Client: A tryptophan juts from a helix beside the strands that form this site on an RNA helicase from Agaricomycetidae. What does a 68-residue minibinder need to fit there?

The target sequence is: MPKIVWTEDNIRELVSKHFGKRACWFQIRVALALHAGNDVVGKAPTGMGKTLSFFIALLMALAENPESNARIIIVTPLNLLGKQNVEMLEAADLKAMAISAENDDDSTFEGILADRVIVVNPEILMDSNGRFTKLWKKAEFTRSILHFVLDEAHL

The starting binder is: MKKLFKAPPYVVPVNNPKEIKKELKELGVENPKVFITPDGKGTSSEVLIKVIKFLKKMEKELEEEEKQ

The two are predicted to dock like this:
């Protein structure tokens, strides 16, 4: 079985293939740290897509195991998943959903296990009697979480 | 390993990384990789700490339920 030894070059190739973009060194460093299982704290460079850093680790996990149900959860007080990010994710066949007070309902949550990227308000995530809290009890959901992004910036 | 939260890393883009490291250590998040750029931006830490506290609480509660 081939093993993937991640390098700057093959990460850039992966990102180019799936997103049509060139990963910068900052994005690659963050993705490698996340892939190694490290918590990451810091400031993203101005004019660089910090959001791409979070998605690179997801692409790496899927390249290692295409049958993986890996997903990421982005926790932000902002109510929008940016159109450009949705278009980029959809082009890479990564289904994404943003959950806010406007769509916090049974219909939205019925399909949530098909999503690779979930963006959610802190208030909805932390509602102890809310729909998100029921997801924590589903092993197929909780075991699939690759990492949390805790971010106040625009996505 | 615990079922829910212990494996997933946190990504925390903040304005004051050194200050938040102290608070994170108190919550059991130790030795994060720190990336600081000279012109970078982050966010305030208040909401992020509340979210981490909640996730740690949920991890503990679900662990206790699984033992039943």
């Amino acid at each position: 079985m081939p093993k993937i030894v991640w390098t700057e070059d093959n990460i850039r190739e992966l990102v180019s293939k799936h997103f049509g973009k060139r990963a910068c060194w900052f994005q690659i460093r963050v993705a490698l740290a996340l892939h190694a299982g490290n918590d990451v704290v810091g400031k993203a460079p101005t004019g660089m897509g910090k959001t791409l850093s979070f998605f690179i680790a997801l692409l790496m996990a899927l390249a290692e195991n295409p049958e993986s149900n890996a997903r990421i959860i982005i926790v932000t007080p902002l109510n929008l998943l940016g159109k450009q990010n949705v278009e980029m994710l959809e082009a890479a066949d990564l289904k994404a959903m943003a959950i806010s007070a406007e769509n916090d309902d049974d219909s939205t949550f019925e399909g949530i296990l098909a999503d690779r990227v979930i963006v959610v308000n802190p208030e909805i995530l932390m509602d102890s009697n809310g729909r998100f809290t029921k997801l924590w009890k589903k092993a197929e959901f909780t075991r699939s979480i690759l990492h949390f992004v805790l971010d106040e910036a625009h996505l | 390993m615990k079922k829910l939260f212990k494996a997933p890393p946190y990504v925390v883009p903040v304005n004051n990384p050194k200050e938040i490291k102290k608070e994170l250590k108190e919550l059991g998040v130790e030795n994060p990789k720190v990336f600081i750029t000279p012109d970078g931006k982050g966010t305030s830490s208040e909401v992020l700490i509340k979210v981490i506290k909640f996730l740690k609480k949920m991890e503990k509660e679900l662990e206790e339920e699984e033992k039943q």

Consultant: That residue is target Trp136, and the binder's second helix lies against it while two binder strands pair with the target's strands. Every structure and outcome here is computed, and none is measured. Each mutant is compared with the parent sequence, the best design up to that point.

Client: Take binder Asp39 to Thr with Phe54 to Val. The aspartate's backbone hydrogen-bonds to target Thr46, and the phenylalanine, on the second helix, rests on target Leu125 and Met126.

Consultant: This mutant is predicted to bind worse. It has no reliable placement on the target, so I can only infer that valine may be too short to cover that hydrophobic patch.

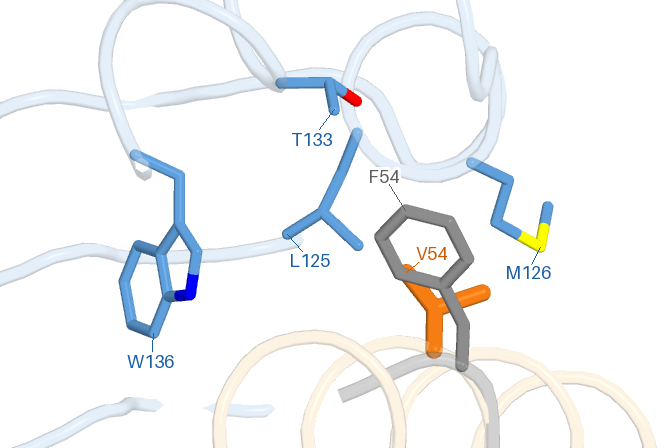
Binder Phe54 to Val, with the old side chain in gray, the new one in orange, and target Leu125, Met126, Thr133 and Trp136 in blue. Throughout, dashed lines are the polar contacts of just the one model drawn; the text goes by what most predictions agree on, which may be fewer bonds.

Client: What about Lys41 to Val with Leu55 to Trp? The loop lysine shares a backbone hydrogen bond with target Ala44, and the helical leucine touches target Trp136 and Phe148.

Consultant: The pair is predicted to bind worse, and its position is uncertain. Tryptophan may be too bulky beside two aromatic rings, though the loop change could also be responsible.

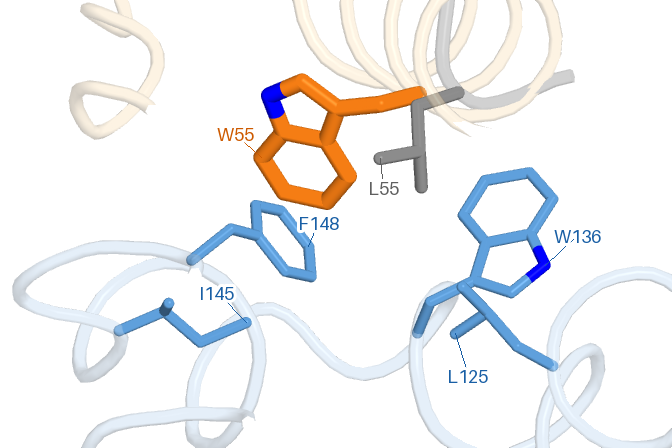
Binder Leu55 to Trp near target Leu125, Trp136, Ile145 and Phe148.

Client: And Val14 to Leu with Lys33 to Arg? Valine, on the first strand, pairs with target Gly42. Lysine, on the second, pairs with target Asp39 and Val41 and touches Ala33 and Asn38.

Consultant: It is predicted to bind worse, with no dependable structure to inspect. Leucine favors strands less than valine does, which might loosen the pairing.

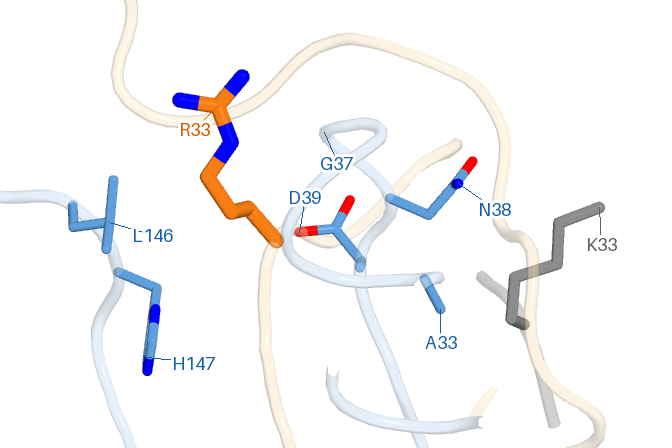
Binder Lys33 to Arg, overlaid on the parent's pose, near target Ala33, Asn38 and Asp39.

Client: How about Gly40 to Ser with Lys50 to Phe? The loop glycine grazes target Lys43 through Thr46, and the helical lysine just reaches target Met126.

Consultant: That combination is predicted to bind worse, and no clear binding mode emerges. Such faint contacts explain little, although the loop may need glycine's flexibility.

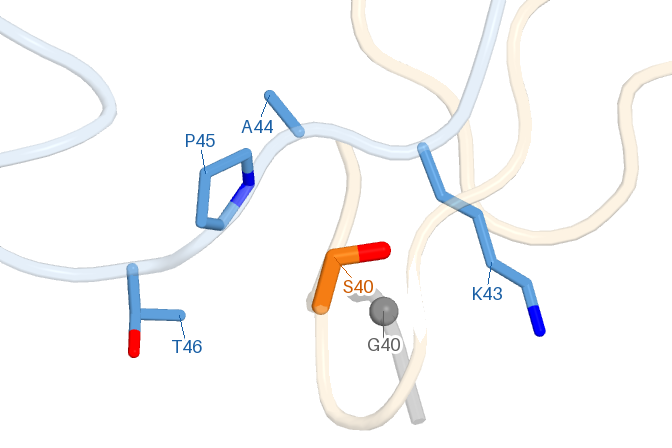
Binder Gly40 to Ser beside target Lys43, Ala44, Pro45 and Thr46.

Client: What does Phe35 to Trp do alone? This second-strand ring lies against target Phe26, Arg29, Val30, Ala33 and Val40, while its backbone pairs with Val41 and Lys43.

Consultant: With tryptophan, the design is predicted to bind worse and cannot be placed with confidence. The pocket probably fits a single ring too closely to accept a fused pair.

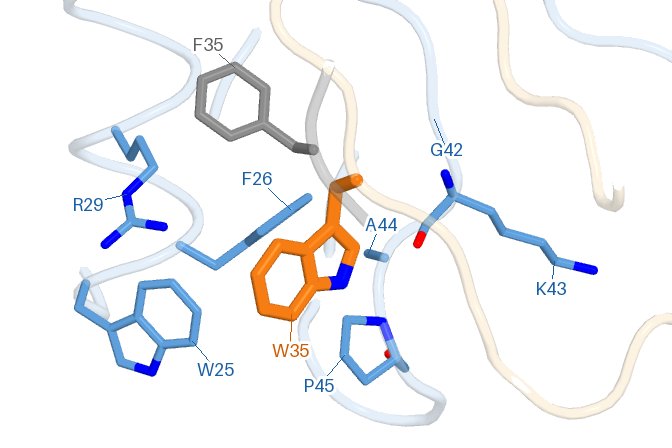
Binder Phe35 to Trp near target Trp25, Phe26, Arg29 and Lys43.

Client: Consider Val11 to Ala with Pro13 to Phe, both on the first strand. Valine touches target Leu34 and Phe54 and pairs with Phe148 and Leu150. Proline touches target Asp151.

Consultant: This mutant is predicted to bind better and becomes the parent sequence. The phenylalanine reaches target Phe26, Lys50, Phe54, Val149 and Asp151, and its backbone bonds to Leu150 and Glu152. The alanine keeps valine's pairing. Replacing proline frees a backbone NH, and the ring probably fills a hydrophobic hollow. Alanine may make room for it, but their contributions cannot be separated.

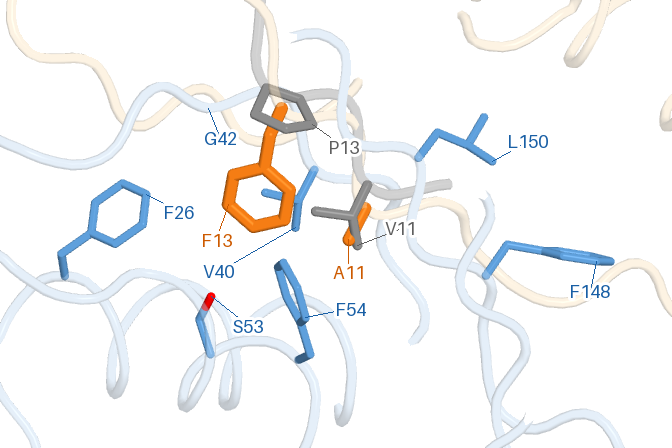
Binder Pro13 to Phe and Val11 to Ala among target Phe26, Val40, Phe54, Phe148 and Leu150.

Client: What of Val14 to Tyr with Lys33 to Gln? Valine pairs with target Gly42 and now touches Glu152. Lysine still lies on target Ala33 and Asn38 and pairs with Asp39 and Val41.

Consultant: The design is predicted to bind far worse, without a trustworthy pose. Both positions hold strands against the target, so disturbed pairing is plausible, but either change could be the cause.

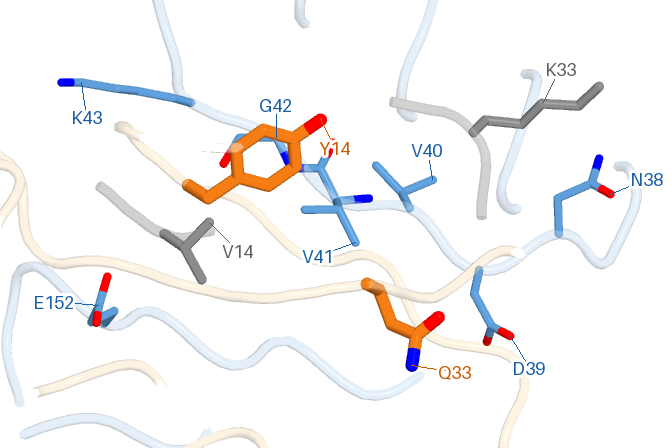
Binder Lys33 to Gln and Val14 to Tyr, overlaid on the parent's pose, near target Asn38, Asp39, Gly42 and Glu152.

Client: On the second helix, how do Ile52 to Leu and Glu59 to Ile fare? The old residues touch target Leu150 and Trp136, respectively.

Consultant: With both, the binder is predicted to bind worse. The leucine keeps target Leu150, and the new isoleucine touches target Phe148 as well as Trp136, so these contacts do not explain the decline. Isoleucine may suit the helix less than glutamate does.

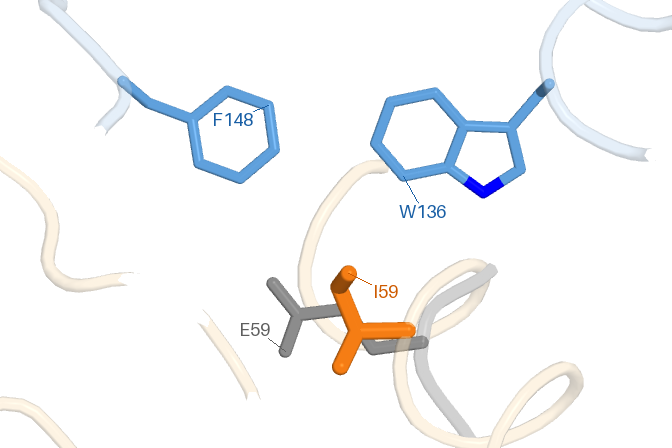
Binder Glu59 to Ile beside target Trp136 and Phe148.

Client: And Phe5 to His, in the opening loop, where the ring rests on target Thr142?

Consultant: The histidine version is predicted to bind worse. It touches target Arg143 instead, and hydrogen bonds to target Glu152 and Thr46 disappear elsewhere. A smaller, more polar ring may anchor this loop less well.

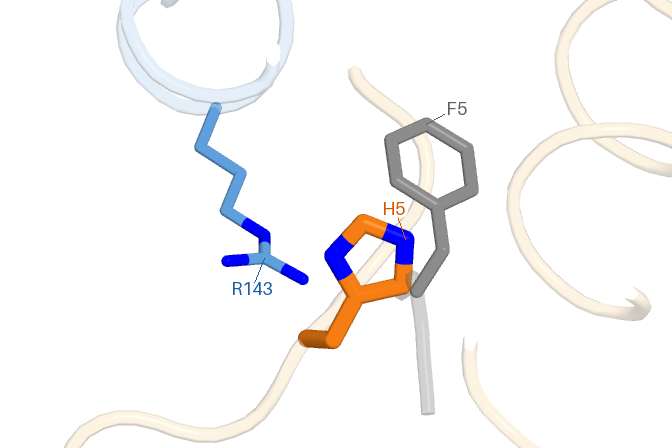
Binder Phe5 to His beside target Arg143, with the parent overlaid on the mutant's pose.

Client: What follows from Pro8 to Trp with Thr37 to Val? The loop proline touches target Ile145 and Phe148, and the second-strand threonine touches target Pro45.

Consultant: Predicted binding is about the same, so the parent sequence stays. Tryptophan adds target Trp136 and Thr142, hydrogen-bonding to the latter's backbone, and valine pairs with target Lys43. Neighboring residues lose contact with target Leu34 and Leu150, perhaps cancelling those gains.

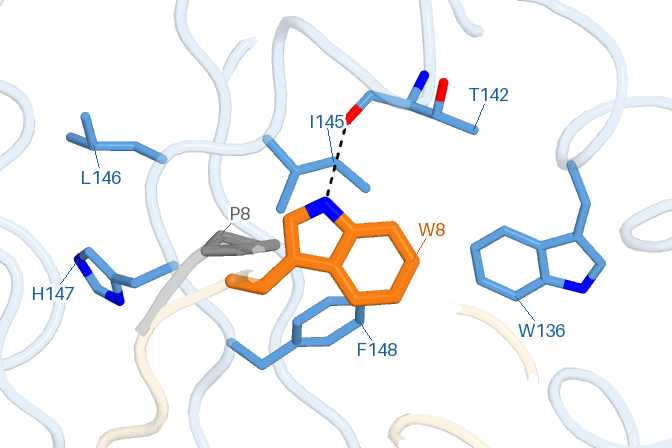
Binder Pro8 to Trp near target Trp136, Thr142, Ile145 and Phe148.

Client: How about Leu55 to Ile? In this parent, the leucine sits against target Leu125, Trp136 and Phe148.

Consultant: It is predicted to bind about equally well and is not kept. Isoleucine meets the same residues, suggesting that this patch tolerates a different shape at the same size.

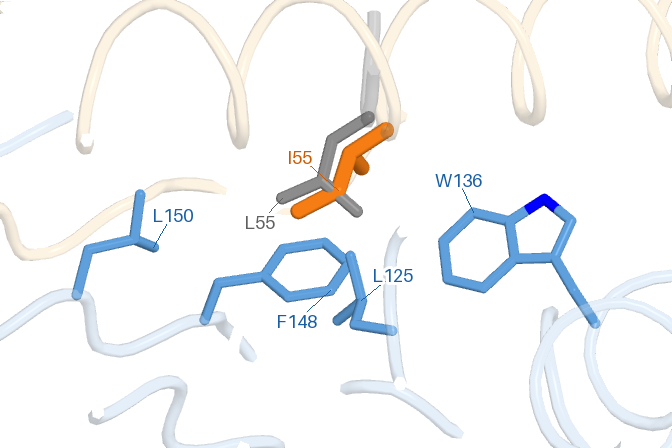
Binder Leu55 to Ile among target Leu125, Trp136, Phe148 and Leu150.

Client: Take Pro9 to Tyr with Val47 to Phe. The loop proline touches target Leu34, Gly37 and His147 and pairs with Phe148. The helical valine touches target Pro122 and Leu155.

Consultant: Little difference is predicted, and neither change carries forward. Tyrosine adds a backbone bond to target Leu146 but leaves Leu34 and His147, while phenylalanine trades target Leu155 for Pro77. It looks like an even exchange.

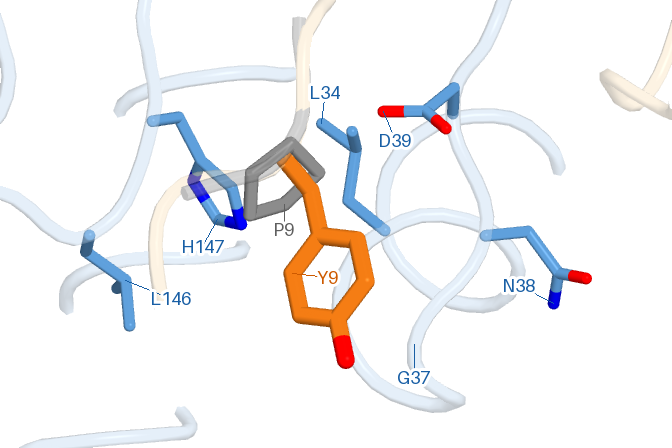
Binder Pro9 to Tyr near target Leu34, Gly37, Asn38, Leu146 and His147.

Client: What about Thr43 to Ser? That loop threonine only brushes target Glu152.

Consultant: The serine mutant is predicted to bind better and becomes the parent sequence. Serine merely skims target Glu152 and Ala153, so its own contacts do not explain the gain. Elsewhere, binder Phe5 picks up target Trp136 and Arg143. Losing a methyl group may let the binder settle differently.

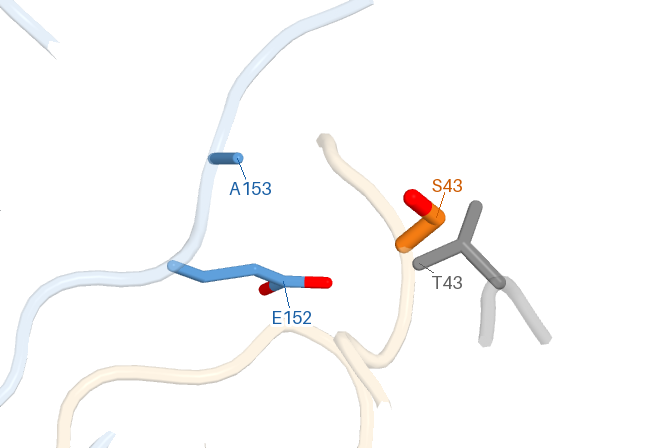
Binder Thr43 to Ser beside target Glu152 and Ala153.

Client: And Met58 to Val, where the second helix meets target Thr133 and Trp136?

Consultant: Binding is expected to be much the same, so methionine stays. Valine keeps only target Trp136, which binder Leu55 regains while binder Phe5 and Glu59 lose it. A long side chain seems dispensable here.

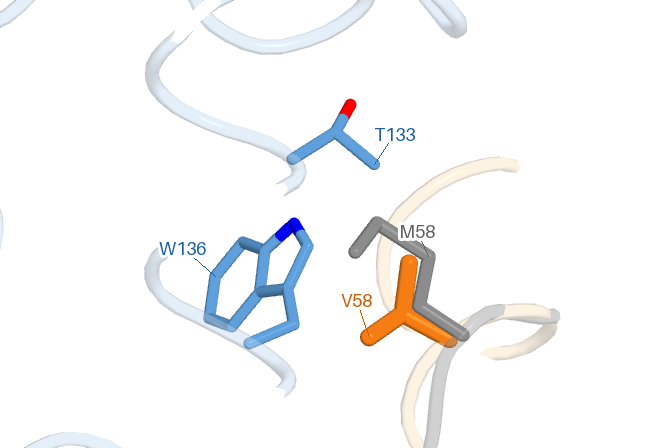
Binder Met58 to Val beside target Thr133 and Trp136.

Client: How does Ile20 to Val with Leu48 to Val compare? The first-helix isoleucine grazes target Val41, and the second-helix leucine lies against target Leu150 and Glu152.

Consultant: This pair is predicted to bind better, and both changes join the parent sequence. Binder Val20 has no lasting target contact, binder Val48 hardly reaches target Leu150, and binder Lys41 gains target Thr46. The contacts give no clear reason, though smaller side chains may help the helices sit more comfortably.

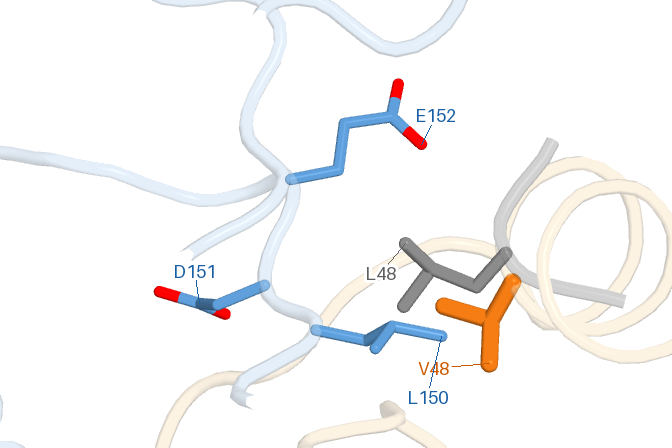
Binder Leu48 to Val near target Leu150, Asp151 and Glu152.

Client: Consider Pro17 to Lys with Met58 to Ile. The first-helix proline rests on target Val41, Gly42 and Lys43. Methionine touches target Thr133 and Trp136, and its backbone hydrogen-bonds to that tryptophan.

Consultant: The result is predicted to bind far worse, and its placement is unreliable. Since valine is tolerated at binder position 58, I suspect the loss of the compact proline, which also puts a positive charge near target Lys43. Neither change is tested alone, however.

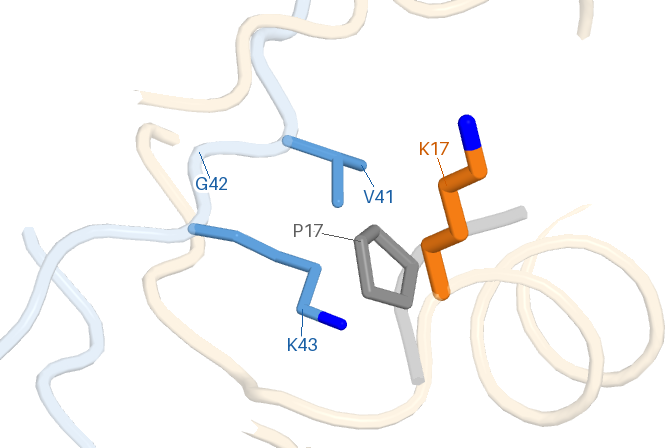
Binder Pro17 to Lys beside target Val41, Gly42 and Lys43.

Client: What about Tyr10 to His with Lys33 to Gly? The first-strand tyrosine covers target Phe148 and Leu150, and its backbone bonds to target Asp39 and Val40. Lysine touches target Ala33 and Asn38 and pairs with Asp39 and Val41.

Consultant: This mutant is predicted to bind far worse. Histidine keeps the backbone bonds but loses target Leu150, and glycine retains only the bond to target Asp39. Glycine probably loosens the strand, while histidine covers less hydrophobic surface. Every mutant altering binder Lys33 fares worse, but always alongside another change.

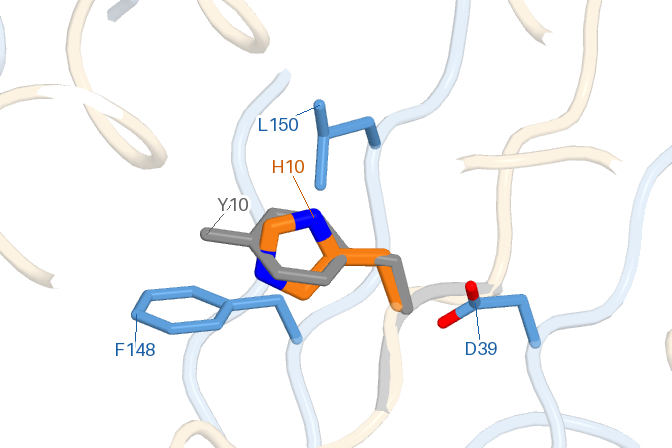
Binder Tyr10 to His near target Asp39, Phe148 and Leu150.

Client: Which design ranks highest overall?

Consultant: The one combining Val11 to Ala, Pro13 to Phe, Ile20 to Val, Thr43 to Ser and Leu48 to Val. It is predicted to bind far better than the start, with a confidently modelled interface in which binder Ser43 hydrogen-bonds to target Asp151 and the backbone of Glu152.

Its sequence is: MKKLFKAPPYAVFVNNPKEVKKELKELGVENPKVFITPDGKGSSSEVVIKVIKFLKKMEKELEEEEKQ

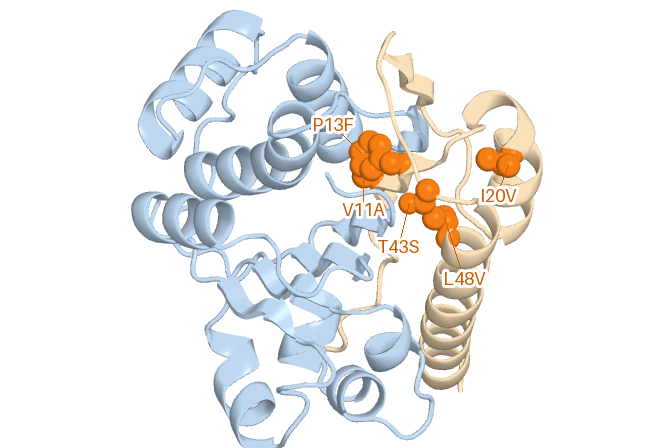
The whole final complex, with the target in pale blue, the binder in pale orange and the side chains that differ from the start as orange spheres.

Client: So what does this target want from a binder?

Consultant: The predictions favor backbone pairing supported by well-sized hydrophobic side chains. Binder residues 9 to 14 run between target Val40 to Gly42 and target Phe148 to Leu150, while binder residues 33 to 37 pair along target Asp39 to Lys43. On the binder, they favor small Ala11 together with aromatic Phe13, and phenylalanine at positions 5 and 35. Binder Tyr10, Val14, Pro17 and Lys33 look worth keeping, though that evidence comes from paired changes.

Against target Leu125, Met126, Trp136 and Phe148, the favored helix offers binder Phe54 and medium-sized hydrophobic residues at 55 and 58. Serine is preferred at binder position 43, as are valines at 20 and 48 together. The predictions argue against tryptophan at 35 and histidine at 5, and less directly against tryptophan at 55, lysine at 17 and glycine at 33. Extra contact alone is no promise of better predicted binding.